Scientist: How does a small protein hold on to a site that mixes greasy, aromatic side chains with polar groups? Covering the first sheds water, but covering the second can cost hydrogen bonds. The target is an HTH bat-type domain-containing protein from Acidiplasma, possibly just one domain of it.

Its sequence is: MYLINVKTKSSCSLSESTYNNDSKIILSYVGKTGKYFNSIFGYFAVNDDFKEKYHKDFNKIKFTAGKNFIAFSGNKRGHGIMNAIAENDAMPIFPFFSFTGLEHYFIVTYDKNSIEGIFNSISKSHNKIIEYDYVNLKSGDGILDISKKIYSMVHTLKITALERKLIKEALQNGYYEWPRTYSLQNIADEYGLSKPTVLFHIRNAEKKIIESILD

The starting minibinder, 67 residues long, is: GVRELRRELDRLAREINVTVVFGEDFSFDSEEDAALFLESLISFLESLKENGNKSGVLYVPPFSLRS

Computed backbone of the complex, before any changes:
Amino acid sequence: MYLINVKTKSSCSLSESTYNNDSKIILSYVGKTGKYFNSIFGYFAVNDDFKEKYHKDFNKIKFTAGKNFIAFSGNKRGHGIMNAIAENDAMPIFPFFSFTGLEHYFIVTYDKNSIEGIFNSISKSHNKIIEYDYVNLKSGDGILDISKKIYSMVHTLKITALERKLIKEALQNGYYEWPRTYSLQNIADEYGLSKPTVLFHIRNAEKKIIESILD
Amino acid sequence: GVRELRRELDRLAREINVTVVFGEDFSFDSEEDAALFLESLISFLESLKENGNKSGVLYVPPFSLRS
């Protein structure tokens, strides 16, 4: 059994609404209702400011707002992912995630040939593949391994936009290299922050990433 | 109440062959929020039932809806 991890960019209003902010969307269920549409249940994991932005791709959308959540459901125009899964006799593993302007999917298949088939089907759609990885889930513990992957992704959602920017700056410019070629002061100067402030956010991001790996 | 809504959700999910999973740390601040979320989910499952056979797993992740 193979678990496929897919990251895509598309013109989907849901993913676009998460670009350059802390909004995270959890899609608890997506079910095909036809070639072009899916029934969706989802909710906003971080804030409620974005309910007005999500209706453009929905044929009909319902929002339910509590004190601390916004849930939504409706029939949404698809962008090819559910078709790719169905065409290759694969199974979606929910939840799906939208954050940082990207869509994140887990897919399971029992046939190794479907891995290439799904990649090809997504590539023919209106999606740009940003990441496409798979792992062979050995017999006996496949469900546990899937649960660990979902748990890891849920914990990654806790990283703030600022934390993500600062840790990316650090990673891309040599802060983590031996010998170090980029200092906390360099990051602080780039973002107009104090060195202690930069360290605080980088340390928090590191902790969240470690937790997403180690449970 | 919330217990009755949870029973109705579980009954409806079984009827349409959908498994509903709440994550371990999933919680609501109030019974009012819990009731609203469960009602919206029941309404969604009723819509799935009306649209024909649906099956699979609906997963509500283990992190808080609070921010």

Colleague: The binder meets the target's strands and neighboring loops and helix mainly through its own second helix, second strand and loops. All structures and outcomes here are computed, with effects on binding inferred from how modelled complexes score. Each trial is compared with the parent sequence, the best design up to that point.

Scientist: What does D33N do in the binder's second helix?

Colleague: D33 rests against target G66, K67 and F69 and hydrogen-bonds to the backbone of K67 and N68. The variant scores level with the parent sequence. Asparagine still bonds to K67 and N68, suggesting that the negative charge is dispensable.

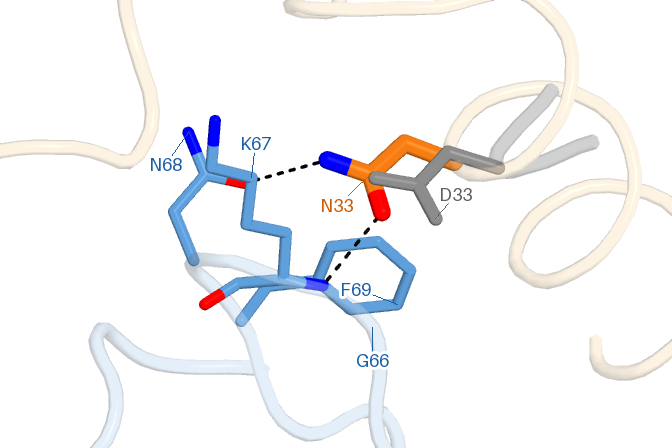
D33N beside target G66, K67, N68 and F69, with the old side chain gray, the new one orange and target residues blue. These views use one predicted model apiece and draw its polar contacts as dashes; the text counts only contacts that most of the models share.

Scientist: And D29N/D33L?

Colleague: Binder D29, in a loop, hydrogen-bonds to target N68, next to the contacts of D33. The pair is far inferior by the score, and no reliable complex emerges. Leucine's side chain cannot hydrogen-bond, which may matter, though either substitution could be responsible.

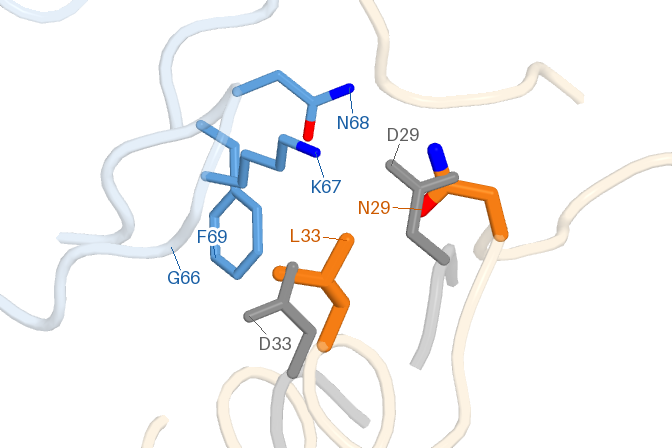
D29N/D33L near target G66, K67, N68 and F69.

Scientist: What about F44V/S55W/P61G?

Colleague: The binder's helical F44 covers target Y29, S39, I40, F41 and S73. In its loops, S55 makes a backbone hydrogen bond to Y29, and P61 touches I26, Y43, P95 and V154. This trial scores far below the parent sequence, with its placement uncertain. Losing a broad ring and a rigid proline could both contribute.

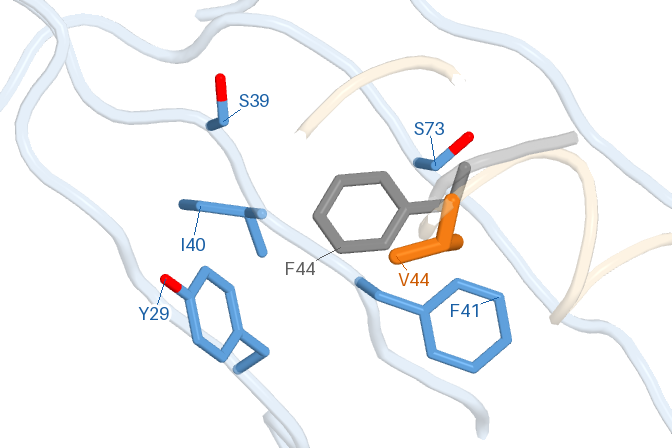
F44V overlaid on the earlier design's pose, with target Y29, S39, I40, F41 and S73.

Scientist: How does S40F/L41I fare?

Colleague: On the same helix, S40 touches target T64 and L41 touches target F41. The score is essentially unchanged. Isoleucine keeps its contact, while phenylalanine spreads across target F41, K62 to T64 and A71 to S73. There seems to be room for a ring, but more contact brings no net gain.

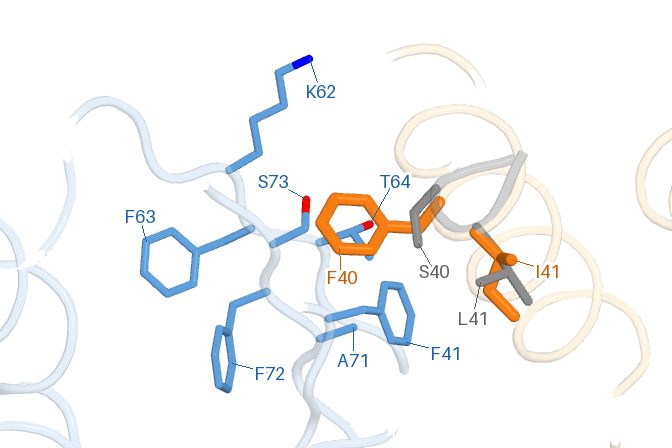
S40F/L41I with target F41, K62, F63, T64, A71, F72 and S73.

Scientist: What happens with D33E?

Colleague: D33 is the aspartate bonded to the backbone of target K67 and N68. The substitution is computed to be neutral. Glutamate preserves the same contacts, so this loop apparently accommodates a longer side chain.

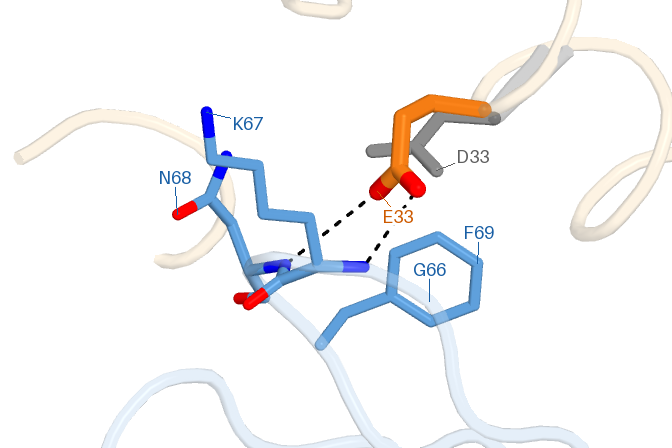
D33E beside target G66, K67, N68 and F69.

Scientist: And D33E/F63I?

Colleague: That adds a change at binder F63, a loop residue lying against target I26, A45, V154 and L157. It scores about the same as the parent sequence. E33 keeps its bonds, while I63 merely grazes target Y43. Since D33E alone is neutral, the ring's contacts probably contribute little.

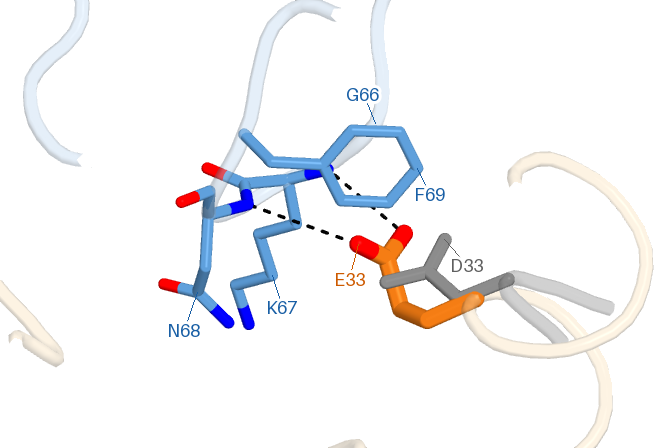
D33E in the double variant, with target G66, K67, N68 and F69.

Scientist: What does L58Y do?

Colleague: L58, on the binder's second strand, sits against target S28 and Y29. The variant is inferior by the score. Tyrosine touches only Y29, and neighboring binder Y59 loses its backbone-to-backbone bond with S28. The bulkier ring may push the strands out of alignment.

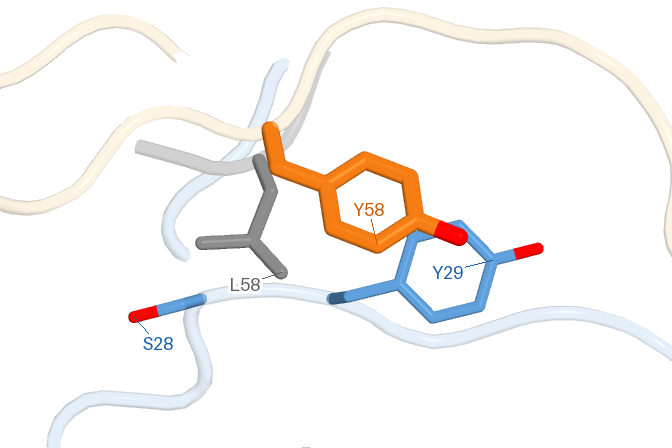
L58Y next to target S28 and Y29.

Scientist: What about D29N/L58S/P61R?

Colleague: These replace the binder's D29 bond to target N68, its L58 contact with S28 and Y29, and its P61 contact around I26 and P95. The combination is computed to be highly unfavorable and has no dependable pose. Polar replacements may strip away nonpolar packing, but the individual effects cannot be separated.

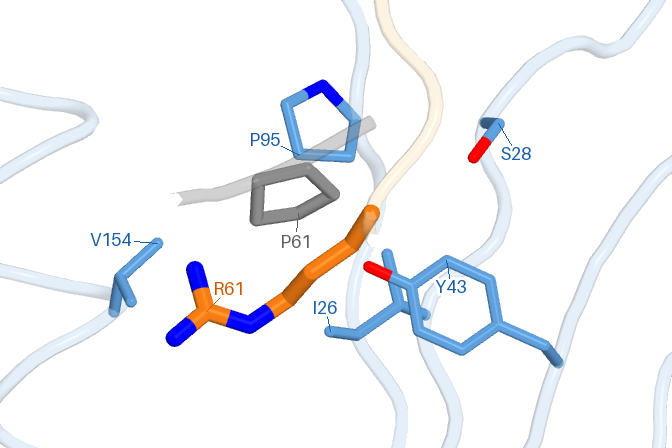
P61R overlaid on the earlier design's pose, with target I26, S28, Y43, P95 and V154.

Scientist: How about F37D/S67T?

Colleague: Binder F37 extends from the helix onto target F41, Y43, F69 and A71, while terminal S67 has no steady partner. The pair scores far below the parent sequence, and the prediction cannot settle on a complex. Burying a charge among aromatic rings is the likelier cause, though it is not tested alone.

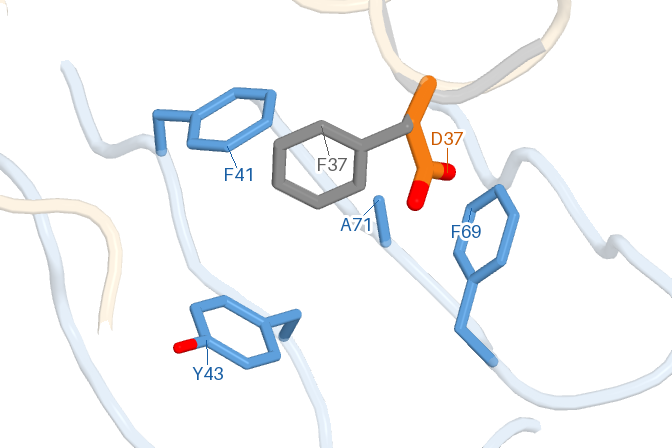
F37D overlaid on the earlier design's pose, with target F41, Y43, F69 and A71.

Scientist: And L48R/Y59E?

Colleague: The binder's helical L48 touches target Y29. Its strand residue Y59 bonds through the backbone to S28 and contacts F94, P95 and I150. By the score, this variant is far inferior, and its binding mode is unresolved. Both substitutions put charge at largely nonpolar contacts, a plausible penalty.

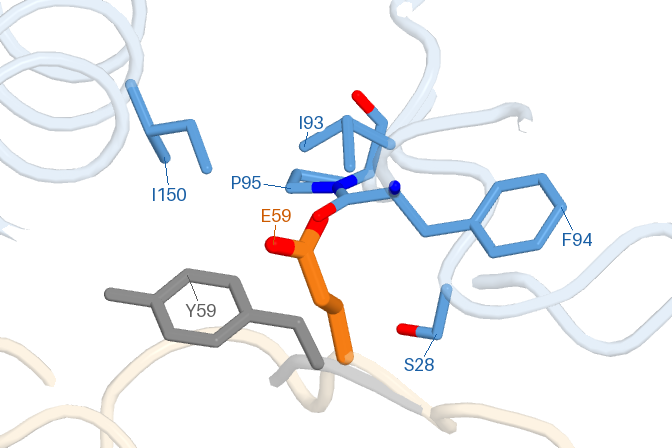
Y59E overlaid on the earlier design's pose, with target S28, I93, F94, P95 and I150.

Scientist: What does S40A do?

Colleague: Binder S40 touches target T64 without a hydrogen bond. The variant scores above the parent sequence and replaces it. Alanine contacts both T64 and target F41. It probably helps by favoring the helix and removing a hydroxyl that has no partner on the target.

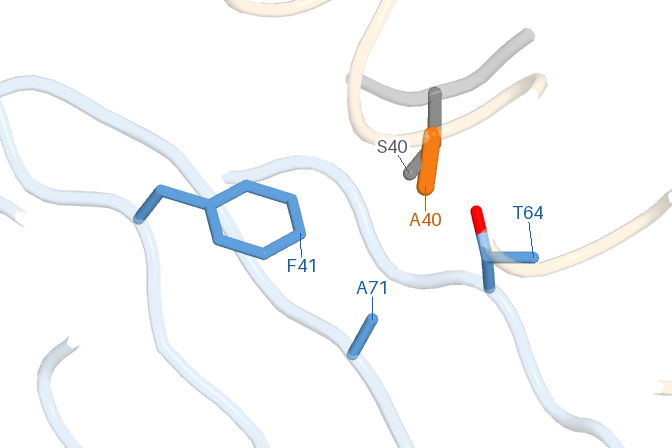
S40A with target F41, T64 and A71.

Scientist: What about D33T/A40D/R66Y?

Colleague: Binder D33 bonds to the target's K67 and N68 backbone, A40 touches F41 and T64, and R66, near the chain's end, skims A45, V46 and N68. The trial is computed to be strongly unfavorable. D40 gains a salt bridge to K62 and a hydrogen bond to T64, and Y66 meets I26 and A45. But T33 retains only F69, and binder D29 loses its bond to N68. The lost bonds and the cost of dehydrating D40 may outweigh the gains.

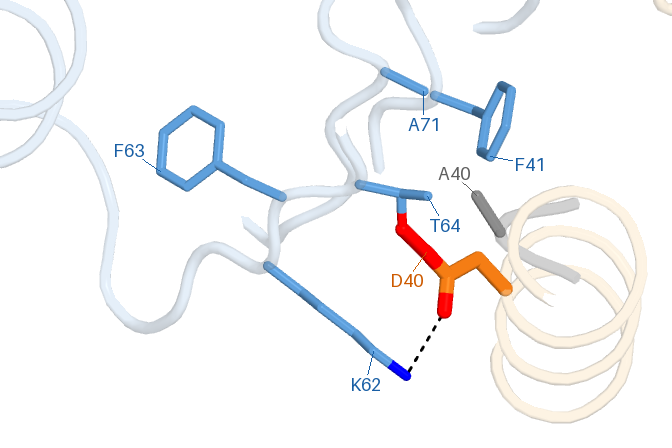
A40D with target F41, K62, F63, T64 and A71.

Scientist: How does G23F/D29E/Y59V fare?

Colleague: Binder G23, in a loop, has no steady contact. D29 bonds to target N68, and Y59 pairs with S28 while touching F94 and P95. The variant is superior by the score and becomes the parent sequence. F23 reaches I150 and Y151 on a target helix, and nearby binder D25 now bonds to Y151. E29 and V59 preserve their predecessors' contacts. The new hydrophobic patch is an attractive explanation, although valine's preference for strands or the longer glutamate could also help.

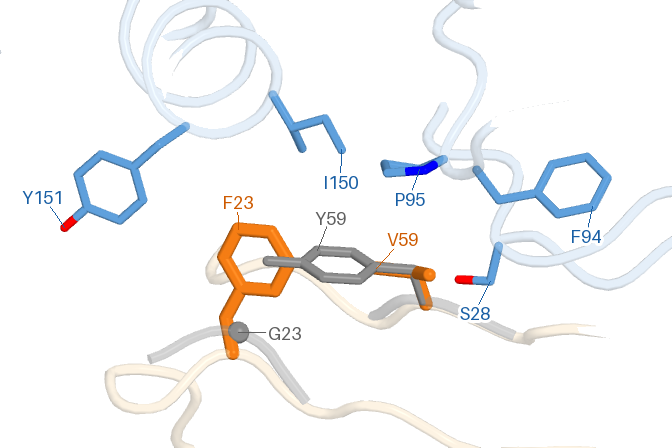
G23F and Y59V with target S28, F94, P95, I150 and Y151.

Scientist: And A40M/L41Q?

Colleague: Both binder residues touch target F41, and A40 also meets T64. This pair scores below the parent sequence. Methionine reaches much the same surface as phenylalanine does at 40, and glutamine still touches F41, but binder F23 and D25 lose target Y151. Since a ring at 40 is tolerated in the earlier trial, bulk alone is a doubtful explanation. A polar amide against F41 may be costly.

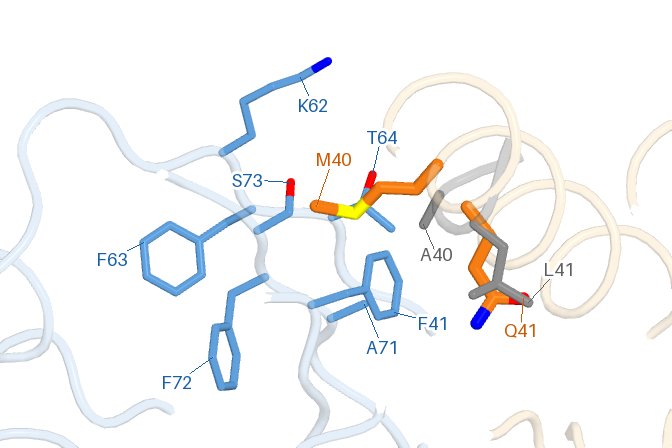
A40M/L41Q with target F41, K62, F63, T64, A71, F72 and S73.

Scientist: What happens with F44P?

Colleague: Binder F44 spans the target surface around Y29 and F41. The substitution is far inferior by the score, leaving no trustworthy pose. Proline both removes the ring and interrupts helical hydrogen bonding, so packing and fold may suffer together.

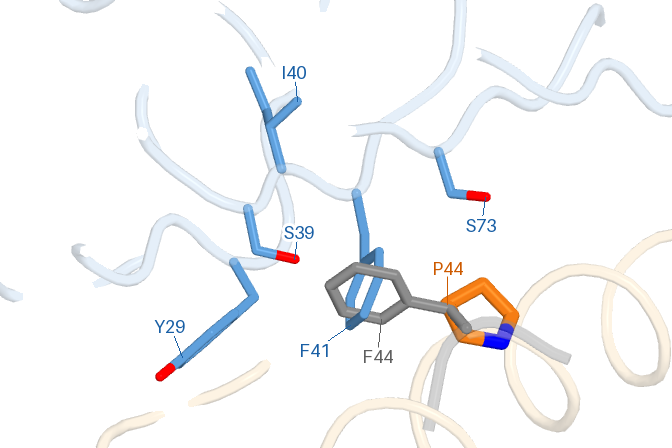
F44P with target Y29, S39, I40, F41 and S73.

Scientist: And L58M?

Colleague: Binder L58 again starts against target S28 and Y29. The change is computed to be unfavorable. Methionine touches the same residues, so the contacts do not explain it. With tyrosine also scoring lower, leucine's branched shape may simply fit best.

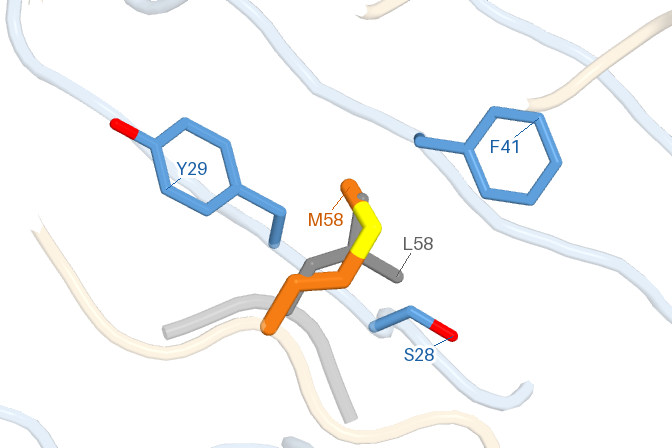
L58M with target S28, Y29 and F41.

Scientist: What about D33N/L48R?

Colleague: Binder D33 bonds to the target's K67 and N68, and L48 leans on Y29. The variant scores below the parent sequence. N33 keeps bonds to both partners, and R48 adds one to Y29, while binder L36 and V60 lose target F69 and Y43, respectively. D33N alone is neutral in the starting design, which casts suspicion on arginine.

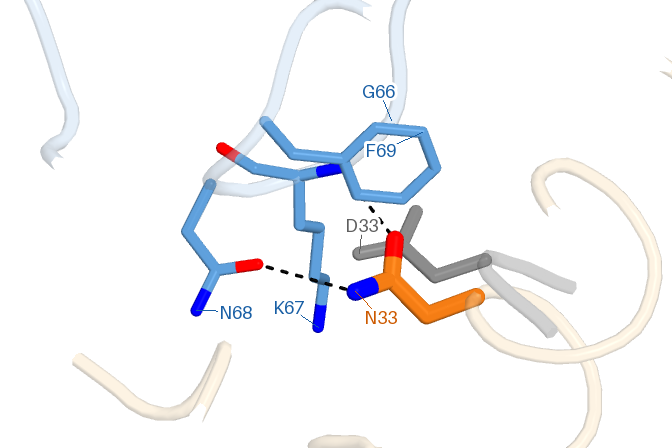
D33N in the double variant, with target G66, K67, N68 and F69.

Scientist: How does N53I/V60L fare?

Colleague: Binder N53 sits in a loop without a steady partner, and V60, on the strand, touches target Y43. The pair is computed to be favorable and is carried forward. I53 only brushes Y29, and L60 lightly touches S28 and Y43. Binder F23 gains S147, while D25 loses Y151. These contacts offer no clear explanation, and neither substitution can be credited alone.

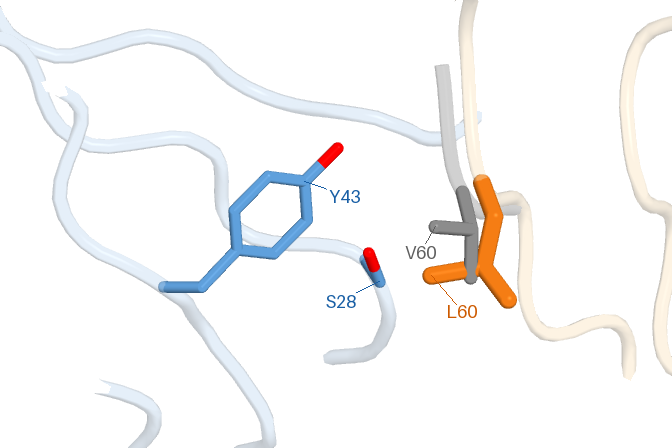
V60L near target S28 and Y43.

Scientist: Which design is best overall?

Colleague: The one carrying G23F/D29E/S40A/N53I/Y59V/V60L, which scores far above the start and has a confidently predicted interface.

Its sequence is: GVRELRRELDRLAREINVTVVFFEDFSFESEEDAALFLEALISFLESLKENGIKSGVLVLPPFSLRS

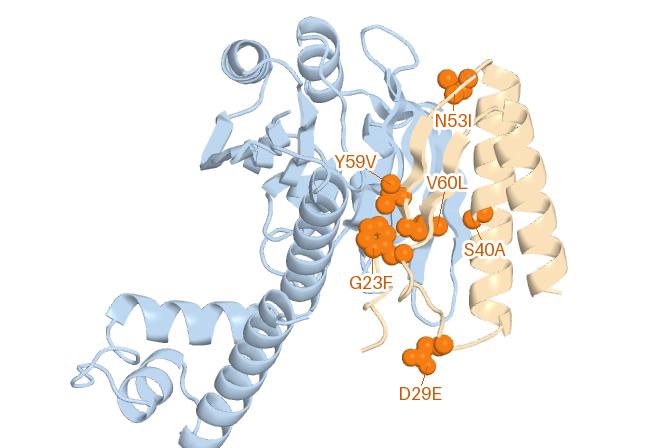
The final complex, with the target pale blue, the binder pale orange and side chains that differ from the start as orange spheres.

Scientist: So what does this target want from a binder?

Colleague: The predictions favor a nonpolar helical face over target Y29, F41, Y43 and F69, with binder rings at 37 and 44, alanine at 40, and aliphatic residues at 41 and 48. Alongside it, they favor a strand paired with target S28, with leucine at 58 and a nonpolar residue at 59 against F94 and P95. Proline at 61 and a ring at 23, reaching the target helix, also feature in the best design, though their support comes from combined substitutions.

At the target's K67 and N68, the predictions favor hydrogen-bonding partners: aspartate, glutamate or asparagine at binder 33, with an acidic residue at 29. They argue against proline at 44, tyrosine or methionine at 58, and charge on the nonpolar face, even when it offers a new salt bridge or hydrogen bond.